Q: The target is a bacterial HesB/YadR/YfhF-family protein: MIITDEAKKILEEAFVSNDCDCLKATLQKSCCGTSLVFYLGKLEDGDEPVSINGISVLMEDDVRKRAESVTITVENGELAIHDDASSGCC

The starting antibody Fv is: VH: QVQLVQSGAEVKKPGASVKVSCKASGYYFVLFQLHWVRQAPGQGLEWMGRIDIMNRVTKYAPRLQDRVTMTRDTSTSTVYMELSSLRSEDTAVYYCARMQDEISLDYWGQGTTVTVSS VL: DVVMTQSPLSLPVTLGQPASISCKSSQSLLDDKGKSLLHWFQQRPGQSPRRLIYKVSNKASGVPDRFSGSGSGTDFTLKISRVEAEDVGVYYCMQEGPEPDTFGQGTRLEIK

A model of the two together, with the target as the first chain:
Amino acid sequence: MIITDEAKKILEEAFVSNDCDCLKATLQKSCCGTSLVFYLGKLEDGDEPVSINGISVLMEDDVRKRAESVTITVENGELAIHDDASSGCC
Amino acid sequence: QVQLVQSGAEVKKPGASVKVSCKASGYYFVLFQLHWVRQAPGQGLEWMGRIDIMNRVTKYAPRLQDRVTMTRDTSTSTVYMELSSLRSEDTAVYYCARMQDEISLDYWGQGTTVTVSS
Amino acid sequence: DVVMTQSPLSLPVTLGQPASISCKSSQSLLDDKGKSLLHWFQQRPGQSPRRLIYKVSNKASGVPDRFSGSGSGTDFTLKISRVEAEDVGVYYCMQEGPEPDTFGQGTRLEIK
Repeated sequence: MIITDEAKKILEEAFVSNDCDCLKATLQKSCCGTSLVFYLGKLEDGDEPVSINGISVLMEDDVRKRAESVTITVENGELAIHDDASSGCC
Repeated sequence: QVQLVQSGAEVKKPGASVKVSCKASGYYFVLFQLHWVRQAPGQGLEWMGRIDIMNRVTKYAPRLQDRVTMTRDTSTSTVYMELSSLRSEDTAVYYCARMQDEISLDYWGQGTTVTVSS
Repeated sequence: DVVMTQSPLSLPVTLGQPASISCKSSQSLLDDKGKSLLHWFQQRPGQSPRRLIYKVSNKASGVPDRFSGSGSGTDFTLKISRVEAEDVGVYYCMQEGPEPDTFGQGTRLEIK
């Protein structure tokens, strides 16, 4: 998983604005199988986040494997996900 | 300040489609899910589905999945909900609401009345 | 689907008296961390719903201290310690555990 420097800046601003301190990632079923979904969240005692470009990201081990191909970047001033494992079947 | 502003009221005939918009402002649009909830006259709330804005992943209530489509336009910070093959029982107020993880639907739109009548 | 059952469906209350609303889920809402994604909403007449309580017992910003939530597993309760005129409306519980998200039928609170 890669978070670009531009995406990091937006995420840090969003953390302050929403009283959050981490990015959460989950797997969701879609028409093409499973897709990654990201949320702002707040770390609690016992959470084990990983640090990616200084951003705390909370996800389970199976989500981590799926997220290896993901890049979080900025396109046209907005956060965007590029996911090489993403299917075009839908 | 977070704000969700919905499109105006609609009157439709059975069999038609309706597309309701929800324009978001005051926050980073792509970092949140938007959910759609409807309320028929005198009835309770019914969850219709959600869209994850960043990656366009959708999940729909099974009862509606064949008729509902949710899309978004990040350049205008707007989510759309389209319901096709309208029936009289689809007459309701339609709300969009922002989901923040573990804090629930924290901001709601003003609602859009859709009336389906012959 | 998880069925959320509220009782009572109609709740007339005298001003200044306590009110209590029950919400029961058809399956446990307890997650792996011992938490339940059970939320409460208030809908005043003619208004959009607003968040009151999230995760069983956490009051949302701007919610008066007279509101409290409790419960675990399948049984949850919203309490209003002293009902005020502004509390008139319909109260809904919602679960955010298994999809689809589901609401209770609503409890209409009225002043007698």

A: Every structure and binding outcome here is predicted, and none is measured.

Q: Numbering sequentially along each chain, with HC for heavy and LC for light, what does LC Asp32Ser do?

A: Computed binding stays about the same. This CDR-L1 position makes no lasting contact with the target as aspartate or serine, so its negative charge seems to matter little. The starting design remains the baseline.

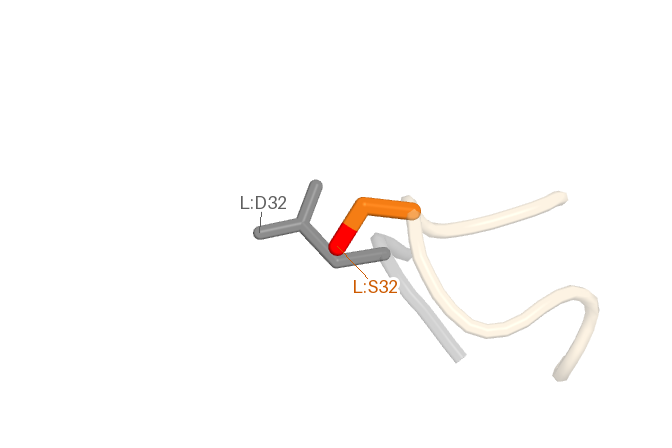
LC Asp32Ser is shown with the old side chain gray and the new one orange; target residues, blue in close-ups, are too distant to be drawn here. The close-ups each come from a single predicted structure, whose polar contacts are dashed; the discussion ignores those that don't recur across predictions.

Q: What about LC Gly97Thr, in CDR-L3?

A: There is no real change in computed binding. Threonine adds a branched side chain where glycine has none, but neither engages the target. Elsewhere, LC Lys33 loses its salt bridge to target Asp47 at no evident cost, which suggests that bridge contributes little. The change is not kept.

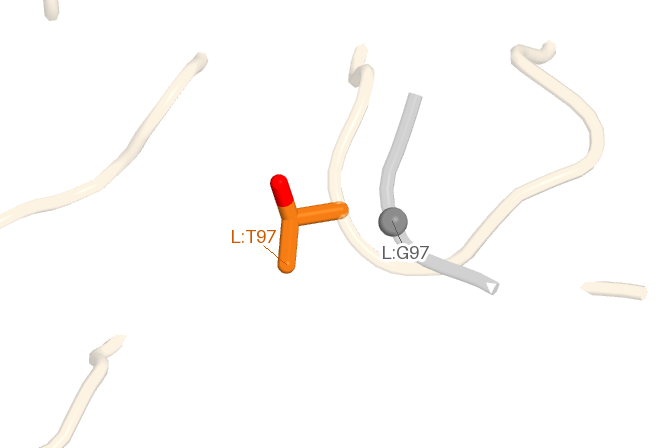
LC Gly97Thr is shown with no target residue near enough to draw.

Q: How does HC Val30Thr, in CDR-H1, fare?

A: Computed binding goes up, and this becomes the baseline. Valine simply rests against target Leu79. Threonine has a similar shape but replaces a methyl with a hydroxyl, and it hydrogen-bonds to target Glu78 and the backbone of Leu79 while lying against Glu78. The backbones of HC Thr30 and HC Phe29 also bond to that glutamate, although HC Val57 loses touch with target Val37. The gain probably comes from pairing with polar groups on this target strand that valine leaves unused.

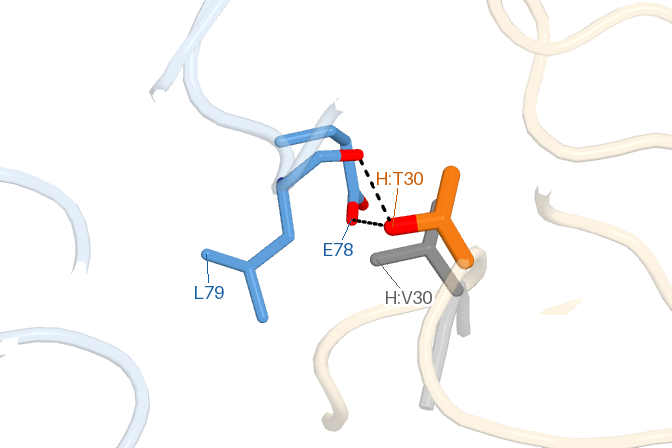
HC Val30Thr is shown beside target Glu78 and Leu79.

Q: The next step is HC Asp101Pro, in CDR-H3. What happens?

A: It sends computed binding up, so proline joins the baseline. Aspartate forms a salt bridge with target Lys24 and leans on Tyr39; proline keeps only the tyrosine contact. Next door, HC Glu102 gains a hydrogen bond to target Tyr39 and no longer sits near the like charge of target Glu44. HC Val57 now meets target Ser30, while HC Gln100 loses its bond to the backbone of target Asn18. Proline restricts the backbone, and may hold the loop in a shape that serves HC Glu102 well enough to outweigh the losses.

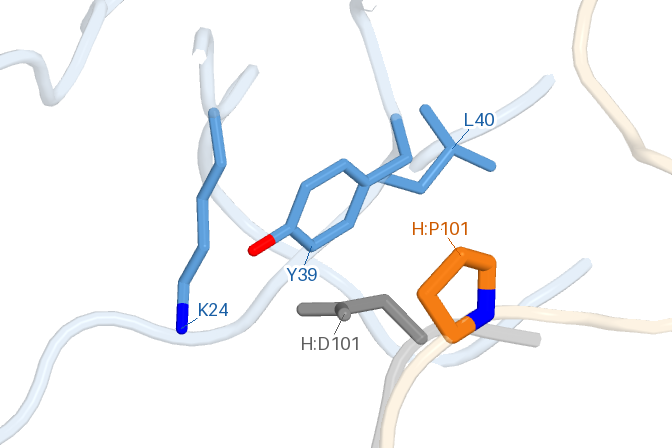
HC Asp101Pro is shown with target Lys24, Tyr39 and Leu40.

Q: And HC Glu102Asp, in the same loop?

A: Computed binding goes down. Aspartate preserves the salt bridge to target Lys24, but gives up glutamate's hydrogen bond and close fit with target Tyr39. The contact between HC Val57 and target Ser30 also goes. Being a carbon shorter, aspartate apparently cannot reach both the lysine and the tyrosine, so charge alone is not enough. Glutamate stays.

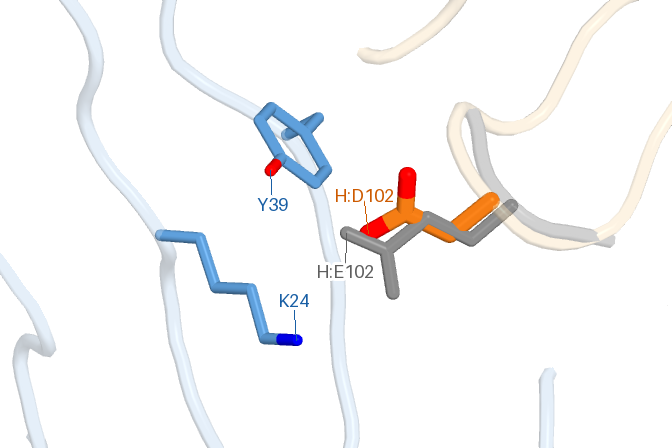
HC Glu102Asp is shown with target Lys24 and Tyr39.

Q: What does HC Glu102Tyr give?

A: Down goes computed binding again. The new ring lies against target Tyr39, but the hydrogen bond to it and the salt bridge to target Lys24 are gone, and HC Val57 again leaves target Ser30. Taken with the aspartate result, this suggests the position needs both negative charge and reach. The baseline keeps glutamate.

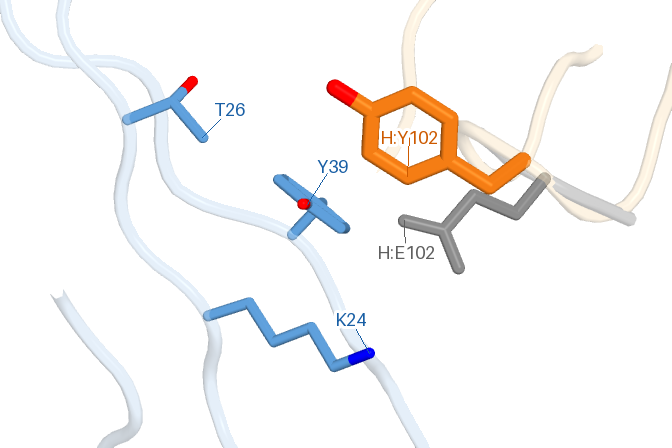
HC Glu102Tyr is shown with target Lys24, Thr26 and Tyr39.

Q: What if LC Asp32Ser is made on the current baseline?

A: Computed binding holds level. Neither residue has a stable partner on the target, and the change is left out. HC Val57 loses its contact with target Ser30 here too, so that loss alone is unlikely to explain the declines at HC position 102.

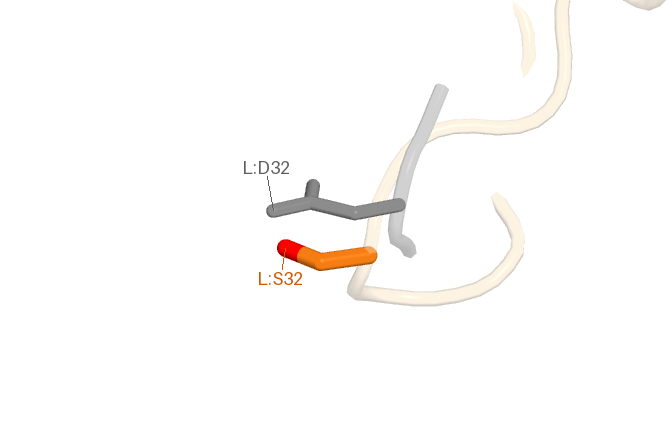
LC Asp32Ser is shown on this baseline, with no target residue within drawing distance.

Q: How about LC Leu30Val, also in CDR-L1?

A: That leaves computed binding about where it is. Valine is a smaller hydrophobic residue than leucine, but neither makes steady contact with the target, so there is little at the interface to gain or lose. Leucine remains.

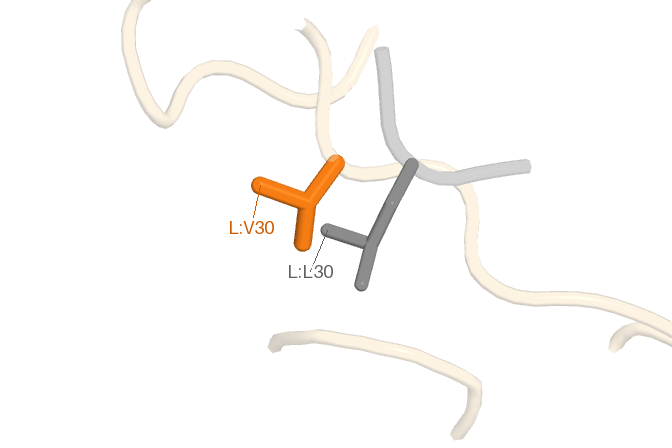
LC Leu30Val is shown with no target residue close enough to appear.

Q: In CDR-H2, what comes of HC Asn55Tyr?

A: This step takes computed binding down. Asparagine hydrogen-bonds to the backbone of target Leu36, and tyrosine trades that for nonpolar contact with target Val37 and Ile81. Meanwhile HC Asp52 comes away from target Val37, and HC Val57 from target Ser30. The bulky ring may be finding room at the expense of the rest of the loop. The baseline is unchanged.

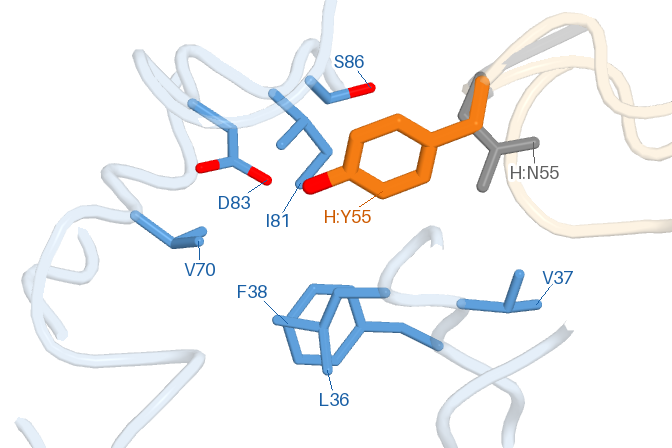
HC Asn55Tyr is shown among target residues including Leu36, Val37, Phe38 and Ile81.

Q: Back in CDR-H1, what is the result of HC Leu31Phe?

A: Computed binding goes down sharply. Leucine touches target Leu79, whereas phenylalanine also reaches Leu11, Ala14 and Leu40. HC Tyr28 gains contact with target Ala14, and HC Met54 with target Phe38. However, the backbones of HC Phe29 and HC Thr30 lose their hydrogen bonds to target Glu78. The larger ring plausibly levers the loop off that glutamate, and the added hydrophobic contact does not compensate. Leucine is retained.

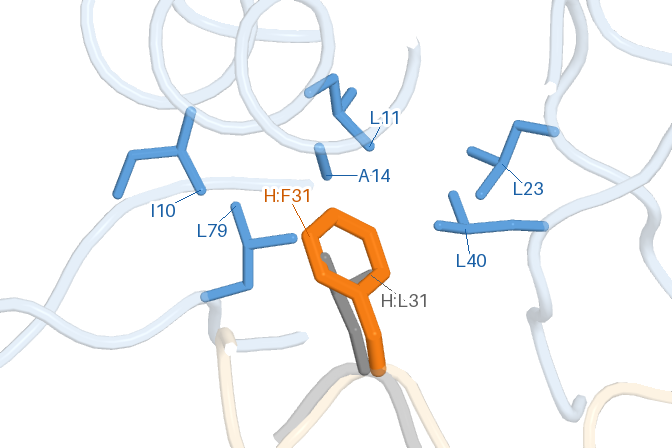
HC Leu31Phe is shown with target Ile10, Leu11, Ala14, Leu23, Leu40 and Leu79.

Q: What follows from LC Lys33Arg, in CDR-L1?

A: Computed binding is essentially unchanged. Lysine pairs with target Asp47, and arginine's broader charged group bridges to both Asp47 and Glu44. Salt bridges at a protein surface compete with water and often add little, which may be the case here. The baseline keeps lysine.

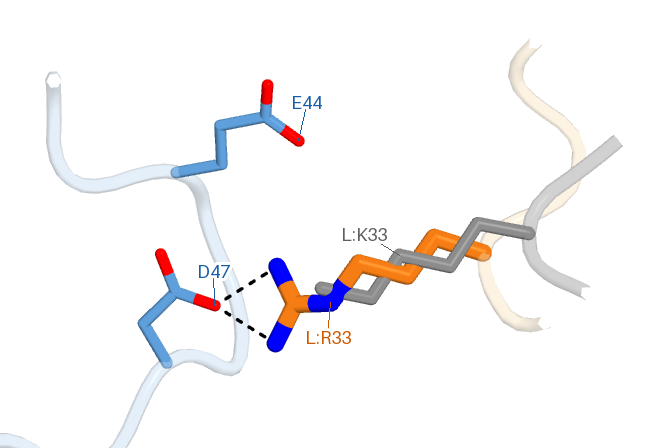
LC Lys33Arg is shown with target Glu44 and Asp47.

Q: And HC Asn55Ser, in CDR-H2?

A: With serine, computed binding goes up, making this the new baseline. Asparagine's hydrogen bond to the backbone of target Leu36 disappears, and serine only grazes target Leu36 and Val37, so the contacts do not explain the gain. Since tyrosine does worse and serine better, one possibility is that a small side chain lets this loop sit more comfortably against the target strand.

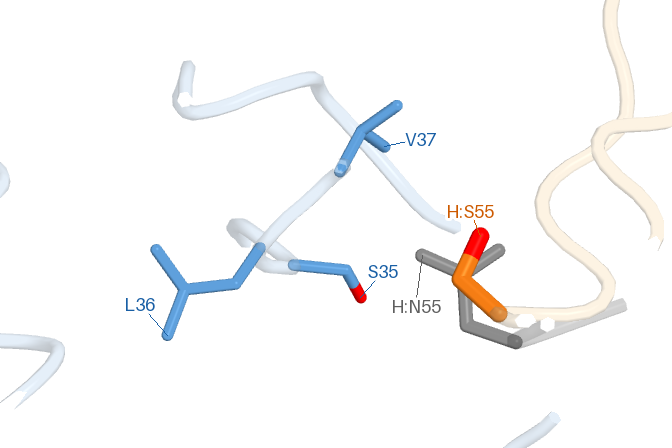
HC Asn55Ser is shown with target Ser35, Leu36 and Val37.

Q: What does HC Arg98His do, at the base of CDR-H3?

A: It brings computed binding down. Arginine only brushes target Asn18 and histidine has no steady contact, yet the binder shifts on the target. HC Thr30 loses a hydrogen bond to target Glu78, while target Tyr39 loses its contact with HC Pro101 and its hydrogen bond with HC Glu102. New contacts form from HC Tyr28, Thr30 and Gln100 to target Ala14, Leu79 and Tyr39, respectively, without making up the difference. Arginine may act indirectly by supporting the binding loops, and it stays.

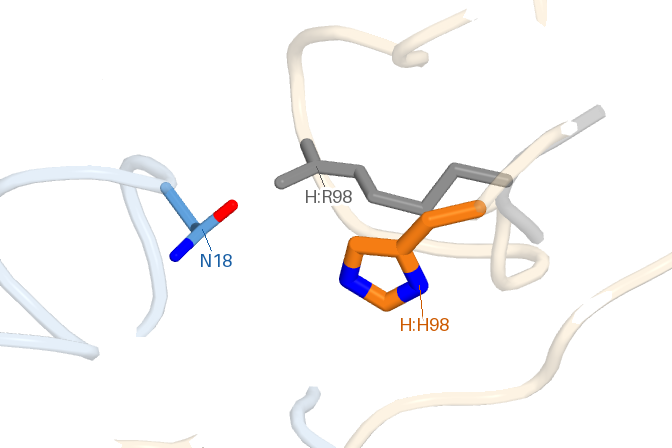
HC Arg98His is shown near target Asn18.

Q: Further along that loop, how does HC Gln100Met turn out?

A: Computed binding hardly moves. Glutamine skims target Asn18, Cys20 and Leu40, while the less polar methionine settles against Asn18. HC Glu102 also stops lying closely against target Tyr39, so the gain and loss may cancel. The change is not carried forward.

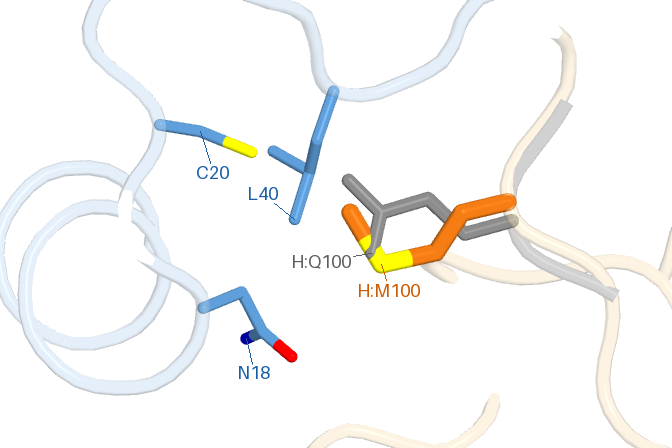
HC Gln100Met is shown with target Asn18, Cys20 and Leu40.

Q: What about HC Thr30Ser, in CDR-H1?

A: The design comes out about even in computed binding. Serine keeps threonine's hydrogen bonds to target Glu78 and the backbone of Leu79, and fits against both residues. That points to the shared hydroxyl as the useful feature, with threonine's methyl dispensable. Threonine remains in the baseline.

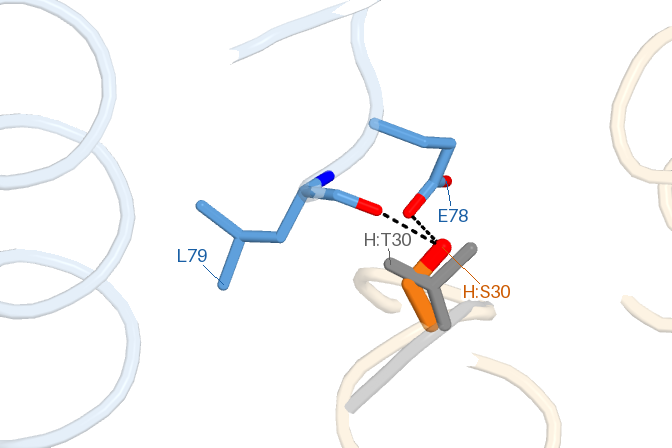
HC Thr30Ser is shown beside target Glu78 and Leu79.

Q: What happens with HC Arg98Thr, in CDR-H3?

A: Computed binding goes down a long way. Locally, only arginine's faint touch on target Asn18 is lost. In CDR-H1, though, the hydrogen bonds to target Glu78 vanish from the HC Phe29 backbone and from both the backbone and side chain of HC Thr30. HC Glu102 gains close contact with target Lys24, and LC Lys33 a salt bridge to target Glu60, without rescuing the design. As with histidine, the damage appears elsewhere, suggesting that arginine helps position CDR-H1. It is kept.

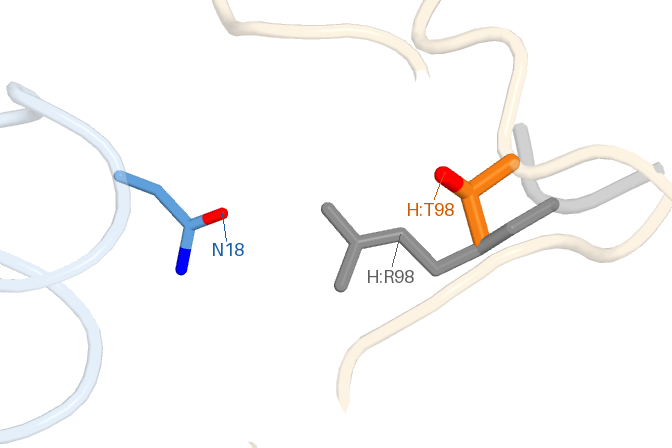
HC Arg98Thr is shown near target Asn18.

Q: How does HC Thr30Phe compare with the baseline?

A: Here computed binding goes down. Phenylalanine lies against target Glu78 and Leu79 but makes none of threonine's hydrogen bonds, and the HC Phe29 backbone also lets go of that glutamate. Like valine, it offers nonpolar surface where a small side chain with a hydroxyl seems to fit better. Threonine stays.

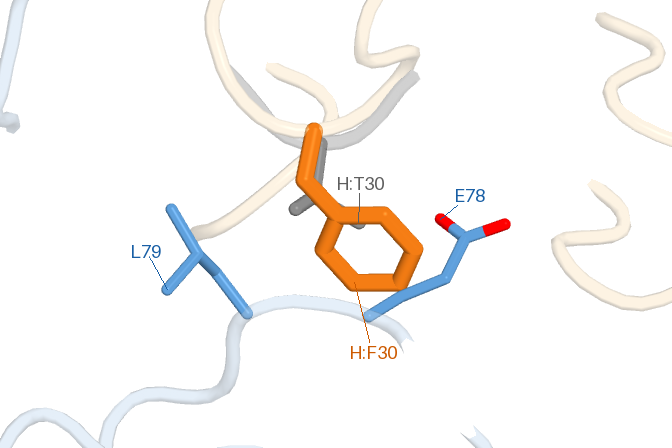
HC Thr30Phe is shown beside target Glu78 and Leu79.

Q: And LC Lys35Ser, in CDR-L1?

A: Computed binding is much the same. In this baseline, lysine only just reaches target Glu44, and serine has no lasting contact, so removing the charge appears to cost little. The change is not adopted.

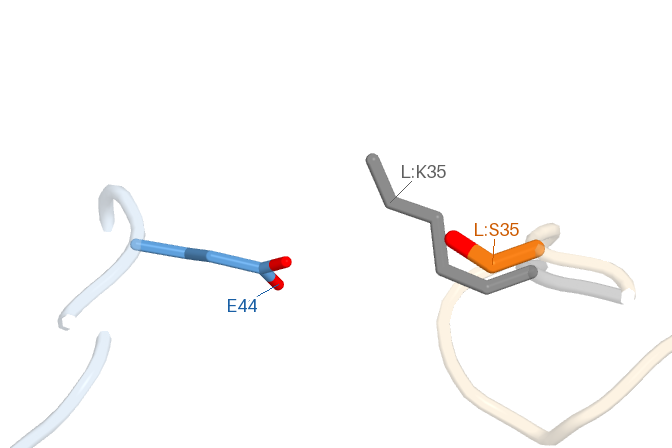
LC Lys35Ser is shown near target Glu44.

Q: Which design is best overall?

A: It is the one carrying HC Val30Thr, HC Asp101Pro and HC Asn55Ser, with the LC unchanged. Its computed binding is far above that of the start, and its interface is predicted with confidence.

Its sequence is: VH: QVQLVQSGAEVKKPGASVKVSCKASGYYFTLFQLHWVRQAPGQGLEWMGRIDIMSRVTKYAPRLQDRVTMTRDTSTSTVYMELSSLRSEDTAVYYCARMQPEISLDYWGQGTTVTVSS VL: DVVMTQSPLSLPVTLGQPASISCKSSQSLLDDKGKSLLHWFQQRPGQSPRRLIYKVSNKASGVPDRFSGSGSGTDFTLKISRVEAEDVGVYYCMQEGPEPDTFGQGTRLEIK

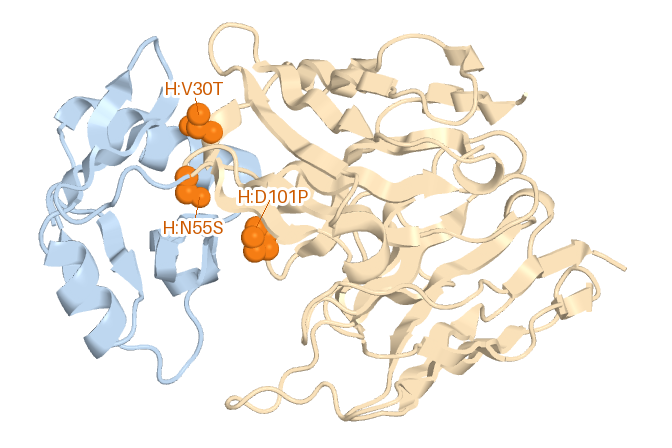
The whole final complex is shown with the target pale blue, the binder pale orange and the side chains that differ from the start as orange spheres.

Q: What does this target want from a binder?

A: The predictions favor an interface carried mainly by the HC. In CDR-H1, they favor threonine or serine at HC position 30, hydrogen-bonding to target Glu78 and the Leu79 backbone, with the loop's own backbone also holding Glu78. Around it, HC Leu31 meets target Leu79, HC Tyr28 meets target Ile10 and Glu13, and HC Phe32 meets target Asn18 and Leu40.

In CDR-H3, they favor HC Pro101 against target Tyr39, and HC Glu102 with the charge and length to engage both target Lys24 and Tyr39. HC Arg98 is preferred despite its slight direct contact. In CDR-H2, they favor a small serine at HC position 55, alongside HC Met54 on target Leu79 and Ile81, HC Asp52 and Val57 on target Val37, and HC Arg50 bonded to target Gln28. LC Lys33 and Lys55 pair with target Asp47 and Glu44, though none of the LC changes tried makes a clear difference.

The predictions disfavor aromatic replacements at HC positions 30, 31, 55 and 102, shortening HC Glu102, and swapping HC Arg98 for histidine or threonine. Above all, they favor preserving the hydrogen bonds to target Glu78, whose loss accompanies the steepest falls in computed binding even when new contacts form elsewhere.